The target is the zinc import ATP-binding protein ZnuC: MTALSIKNLTFSYGDQDLLRDLSMEVQKGDLALLLGENGSGKSTLLKCILGLLPYQGQIKIFDREVTKNMDLSSISYVPQQGDQINLSFPINVLEYVLLGLYQSFNFFKQPSRTNKARALDILEDLGLASLASQPVQTLSGGQRQRVFIAQALVKNPRLLILDEPTVGIDSHHLASFKELLAQLRGDRDLTILMVTHDPDFKNLPDAQVYMLSRGVLSHG

The starting nanobody, numbered sequentially along its chain, is: QVQLVESGGGSVQAGGSLRLSCAASGNTSSVKSFGWFRQGPGKEREGVASIRTRSGDTYYTDSVKGRFTISQDNAKNTIYLQMNSLKPEDTAMYFCAGELPSSFLRFRPDDYDYWGRGTQVTVSS

A model of the two together, with the target as the first chain:
């Protein structure tokens, strides 16, 4: 079963083609890596996939056409680190993960016991249970990235999109992140699309690798 | 130590229903997930359904979605599998299993620490 199907995707603004005739497929349960330099079109491609830009061609997610009003409940997007946390607002790990089950905290609404249990379960799955009461801003970059992924996973998505997930992670924690990807790959119901400019991921085992350069996709 | 004992298996005609029970005893509060697995003749053991003990969240393999329901009764330390609209391909030995460590692998048998001895389900056409 195909999780993501892109056929002949073109996106232009004015007289510039920012994406040029891209085609790719990601099967259910697979890890797909989109490698490219900054400015290669990675962000534009993600916006098309998320239904945020008008494009020519066809994009389907689990055999449903991508539209501006599509149901995103099965898709989680983890933006690049630094865009996710307001450092002036003290939020702990458990509270942050709970945000993945709500659009925003309603000042007058408390988390249900069921949603709290779901958040604690995902923290345990990711080895973060001991950090649940810690402020997110006190965590290392690697720990914060696991927390961001926990928040994205708590609603049990079918597609997880990771946008530059290793930016802000030093080389010591990179191996831990690669182990996390391997663990997530074991979930046959979870499909992962990871976007990065880090060439060290070219050799990640069992991953489908695509190269994006100046709006043109190739198999890497 | 956790011990798991299945019951409720038997023979049934296609389209019929069965309810399997798994009685859990011992240190059951440490079990994070219970699952039902099955093994047909000459086949590998495969996952059927699982339930997270804390949240009550349930997961099903595609071939049983809409037909099977896993549930738990914490007061009785019992896990149930309600099997409706049974098909001949559901014929298998059914096992209850318990998982202690965190895992994203819903249905990998190697991640389950405790197993029952199984109960036979036979569905005739």

All structures and outcomes here are computed rather than measured, with each effect judged by comparing the scores of predicted interfaces.

## Mutant 1: positions 54 and 103

The binder receives R54→I in CDR2 and S103→K in CDR3, and the predicted effect is strongly negative. In the starting design, R54 lies against target A117 and L120, hydrogen-bonds to the L120 backbone, and forms salt bridges with D121 and E124. Binder S103 only grazes target D125. The model cannot place the mutant reliably. Isoleucine's lack of charge is a plausible cause, though the lysine may contribute. The starting design remains the incumbent, the best so far.

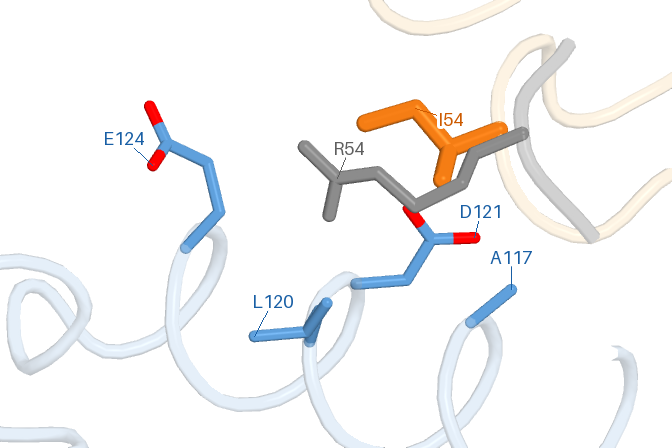
R54→I beside target A117, L120, D121 and E124, with the old side chain gray, the new one orange and target residues blue. The close-ups each come from a single predicted structure, whose polar contacts are dashed; the text follows the consensus of the predictions, so the two can differ.

## Mutant 2: positions 54 and 104

Pairing R54→A with F104→V is predicted to be very harmful. F104, in CDR3, covers a largely hydrophobic target patch that includes I122, L126, L153 and L184. Both replacements are much smaller, and no dependable complex emerges. Lost charge, lost packing or both could be responsible.

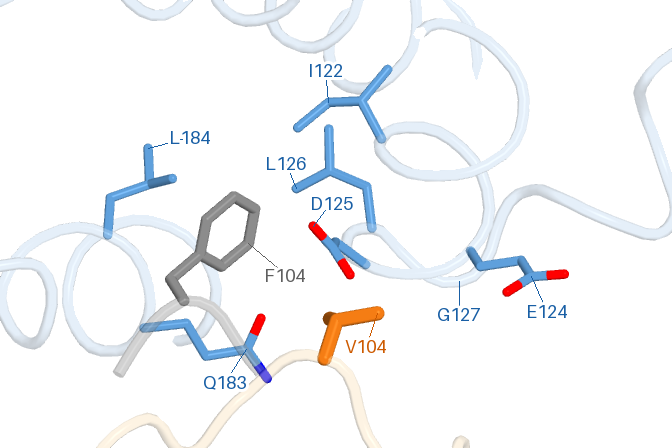
F104→V laid onto the incumbent's pose, near target I122, L126, Q183 and L184.

## Mutant 3: positions 104 and 105

With F104→L and L105→Y, the mutant is superior by the score. L104 keeps contact with target L126, Q183 and L184, meets D125, and gains a backbone hydrogen bond to R188. Where L105 touched target G186, Y105 rests on Q183 and D187. Binder R106 also gains a backbone hydrogen bond to target D187, though it comes against the similarly charged R188. Moving the aromatic ring along one position may seat the loop better. Both mutations enter the incumbent.

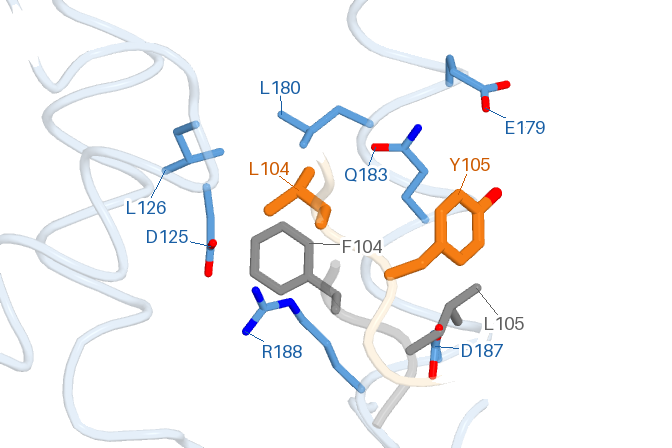
F104→L and L105→Y among target D125, L126, Q183, D187 and R188.

## Mutant 4: positions 52 and 57

The CDR2 mutations R52→K and D57→E make the nanobody far less likely to bind, by the model. R52 forms salt bridges with target D121 and D125, while binder D57 pairs with target R118. Both charges are preserved, yet the mutant's placement becomes uncertain. Side-chain length and shape probably matter at one or both positions.

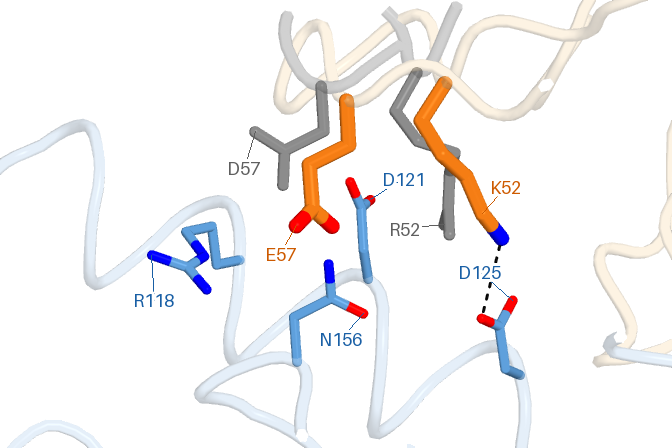
R52→K and D57→E with target R118, D121, D125 and N156.

## Mutant 5: position 57

On its own, D57→N has a large negative predicted effect. Asparagine is about the size of aspartate but is neutral, so it cannot keep the salt bridge to target R118. The model finds no convincing docked arrangement, which suggests that this charge pair helps anchor CDR2.

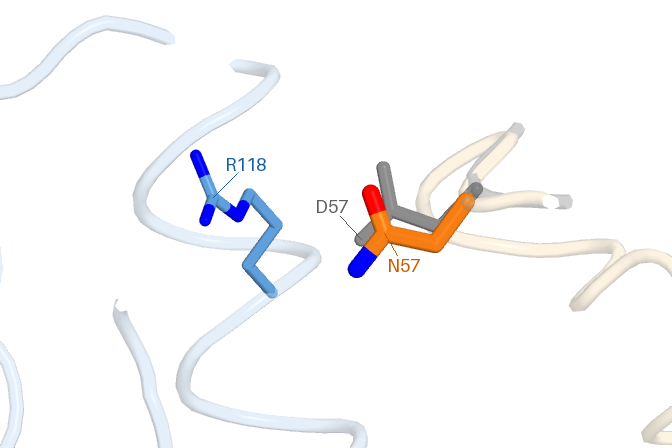
D57→N beside target R118.

## Mutant 6: positions 102 and 105

The CDR3 combination S102→T and Y105→G is inferior by the score. S102 had no stable contact, and threonine only brushes target Q183. Glycine gives up the tyrosine's packing against target Q183 and D187. The backbone hydrogen bonds from binder L104 and R106 disappear, as does a salt bridge between framework K65 and target D189. Replacing a ring with flexible glycine may loosen the loop.

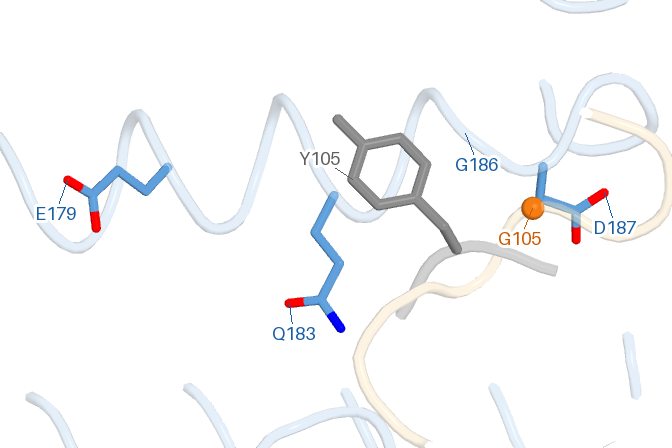
Y105→G near target Q183, G186 and D187.

## Mutant 7: positions 55 and 106

Together, S55→K and R106→K are predicted to be severely harmful. The small S55 of CDR2 fits against target A117 and R118 and hydrogen-bonds to D121, while binder R106 engages target N156, D187 and R188. Lysine at 55 could crowd the helix and repel R118, but without a trustworthy pose or separate mutants, the blame cannot be assigned.

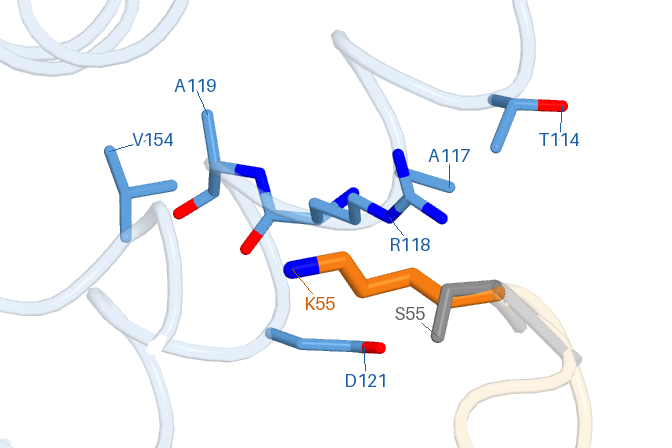
S55→K laid onto the incumbent's pose, near target A117, R118 and D121.

## Mutant 8: position 54

The single mutation R54→K leaves the design far inferior by the score. The positive charge remains, but the model no longer settles on a complex. Arginine's broad guanidinium group can donate hydrogen bonds in several directions. Lysine probably cannot serve target D121, E124 and the L120 backbone at once.

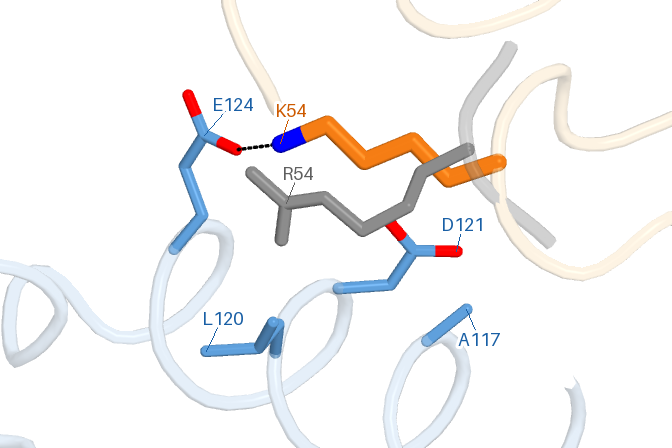
R54→K with target A117, L120, D121 and E124.

## Mutant 9: positions 34 and 101

For F34→Y in CDR1 with P101→K in CDR3, the predicted effect is positive. Neither position holds a steady target contact before or after. Elsewhere, binder R106 trades its contacts with target N156 and R188 for a salt bridge to D125, and binder K65 loses its bridge to target D189. An indirect effect on loop shape is possible, but these contacts do not clearly explain the gain. Both mutations are carried forward.

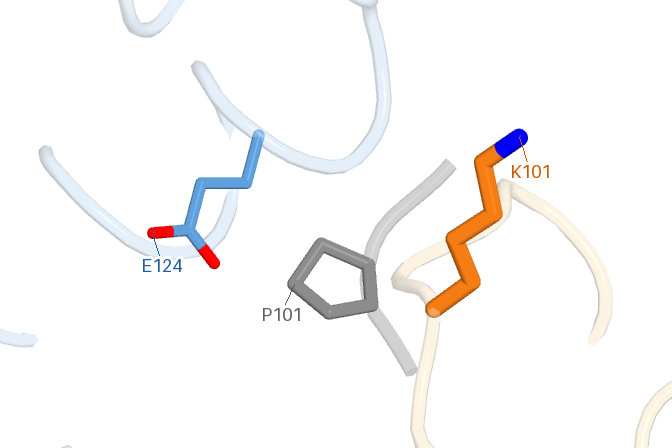
P101→K near target E124.

## Mutant 10: position 111

Reversing a CDR3 charge with D111→K is predicted to be helpful. Neither side chain touches the target consistently, so the contacts offer no explanation. This mutant becomes the incumbent.

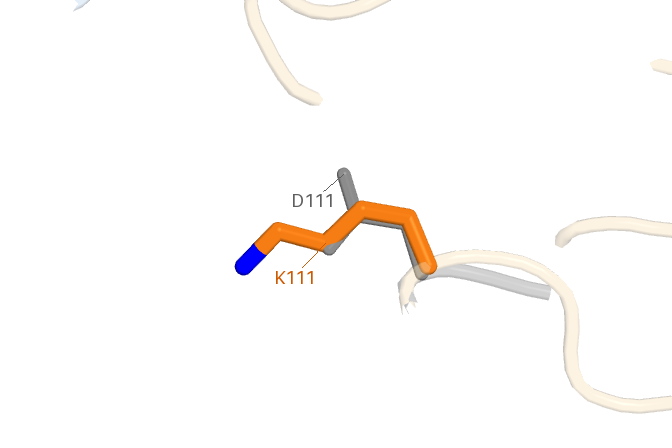
D111→K, with no target residue close enough to be drawn.

## Mutant 11: positions 54 and 105

A mutant carrying R54→S and Y105→L is much less likely to bind, by the model. Serine hydrogen-bonds to target D121 but loses arginine's salt bridges and packing. Leucine retains target Q183 and G186 but not D187. Binder L104 loses its backbone bond to target R188, while binder S103 gains one to target D125. Given mutant 8, the missing arginine probably accounts for much of the decline.

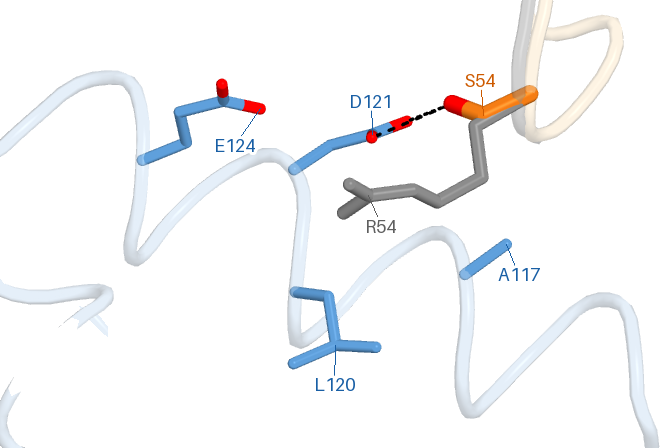
R54→S facing target A117, L120, D121 and E124.

## Mutant 12: position 105

The predicted effect of Y105→V alone is negative. Valine reaches only target Q183, whereas tyrosine also covers G186 and D187. Binder S103 gains a backbone bond to target D125, but binder S102 leaves target E124, and the backbone bonds to target R188 and D187 vanish, as in mutant 6. The ring seems to hold its neighbors against this target loop.

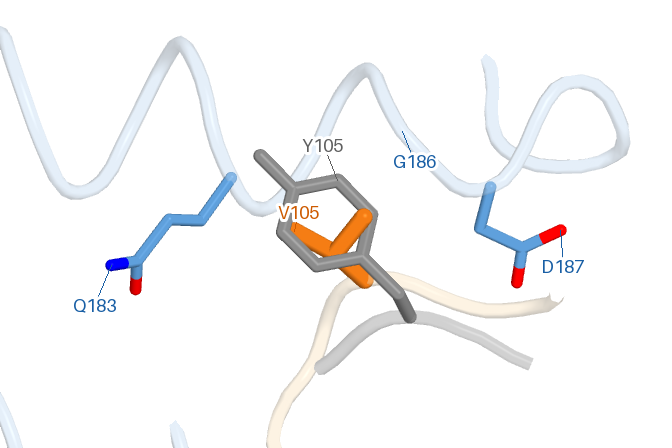
Y105→V beside target Q183, G186 and D187.

## Mutant 13: position 103

S103→H is predicted to be harmless, scoring about the same as the incumbent. A glancing contact with target D125 becomes a backbone hydrogen bond. The position apparently has room for a larger residue, but the added bond brings no clear advantage, and serine stays.

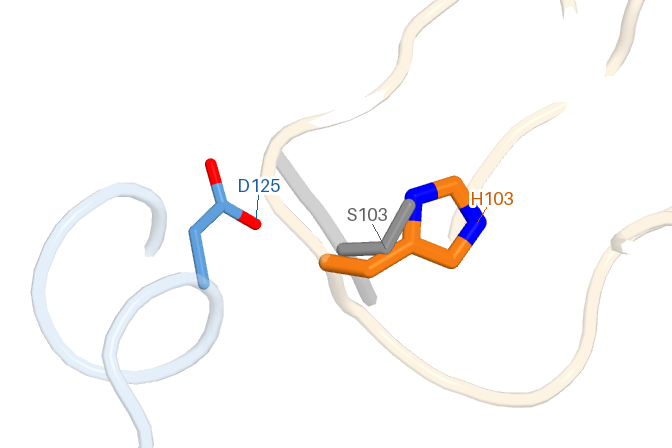
S103→H next to target D125.

## Mutant 14: positions 103 and 104

Combining S103→F with L104→I gives an inferior design by the score. F103 makes the same backbone bond as histidine did. I104 keeps target Q183 and the backbone bond to R188, but stops packing against D125, L126, L184 and R188. Binder Y105 also loses target G186. Isoleucine branches closer to the backbone than leucine and may fit this patch poorly, although the phenylalanine could share responsibility.

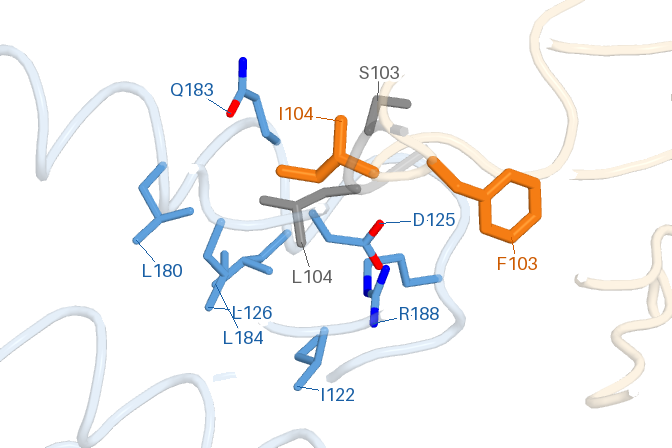
L104→I and S103→F among target D125, L126, Q183, L184 and R188.

## Mutant 15: positions 52 and 103

R52→N with S103→R is predicted to be highly harmful. N52 hydrogen-bonds to target D121 but gives up the salt bridges. Binder R103 now bridges to target D121, E124 and D125, yet binder R54 and S55 lose some of their packing on the helix. New salt bridges from CDR3 apparently cannot replace a well-seated CDR2, and the incumbent stands.

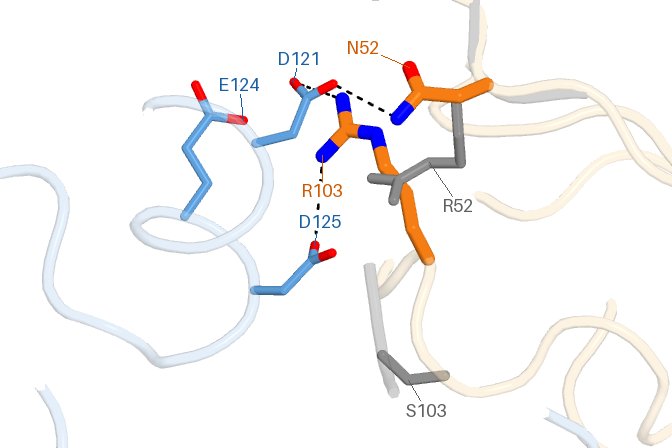
S103→R and R52→N with target D121, E124 and D125, the old binder laid onto the new pose.

## The overall best

Mutant 10, carrying F34→Y, P101→K, F104→L, L105→Y and D111→K, is far superior to the start by the score and has a confidently predicted interface: QVQLVESGGGSVQAGGSLRLSCAASGNTSSVKSYGWFRQGPGKEREGVASIRTRSGDTYYTDSVKGRFTISQDNAKNTIYLQMNSLKPEDTAMYFCAGELKSSLYRFRPDKYDYWGRGTQVTVSS

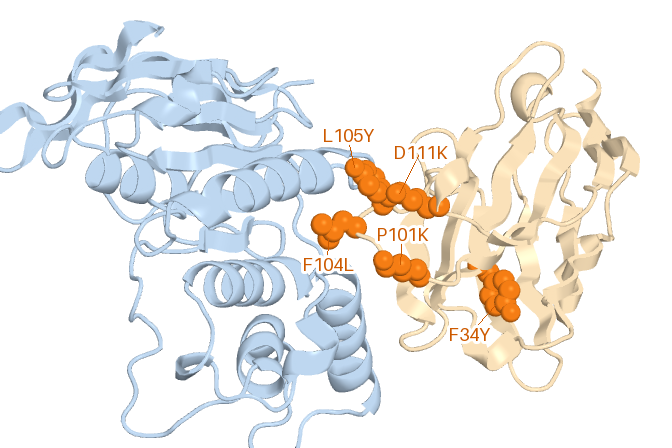
The final complex, with the target pale blue, the binder pale orange and side chains that differ from the start as orange spheres.

## What ZnuC wants from a binder

Along the target helix from A117 to D125, the predictions favor precisely matched charges. Binder R52 and R54 face target D121, E124 and D125, and binder D57 faces target R118. Single mutations support the need for R54 and D57, while the case for R52 and a small residue at 55 rests on paired changes.

In CDR3, they favor leucine at 104 against target L126 and L184, and tyrosine at 105 across target Q183, G186 and D187, with neighboring backbone hydrogen bonds to D187 and R188. Binder position 103 tolerates histidine. K111 and the Y34 and K101 pair are favored without steady target contact.

By the model, a binder should avoid substituting lysine for R54, neutralizing D57 or shrinking Y105, and should not give up established CDR2 contacts for new salt bridges elsewhere.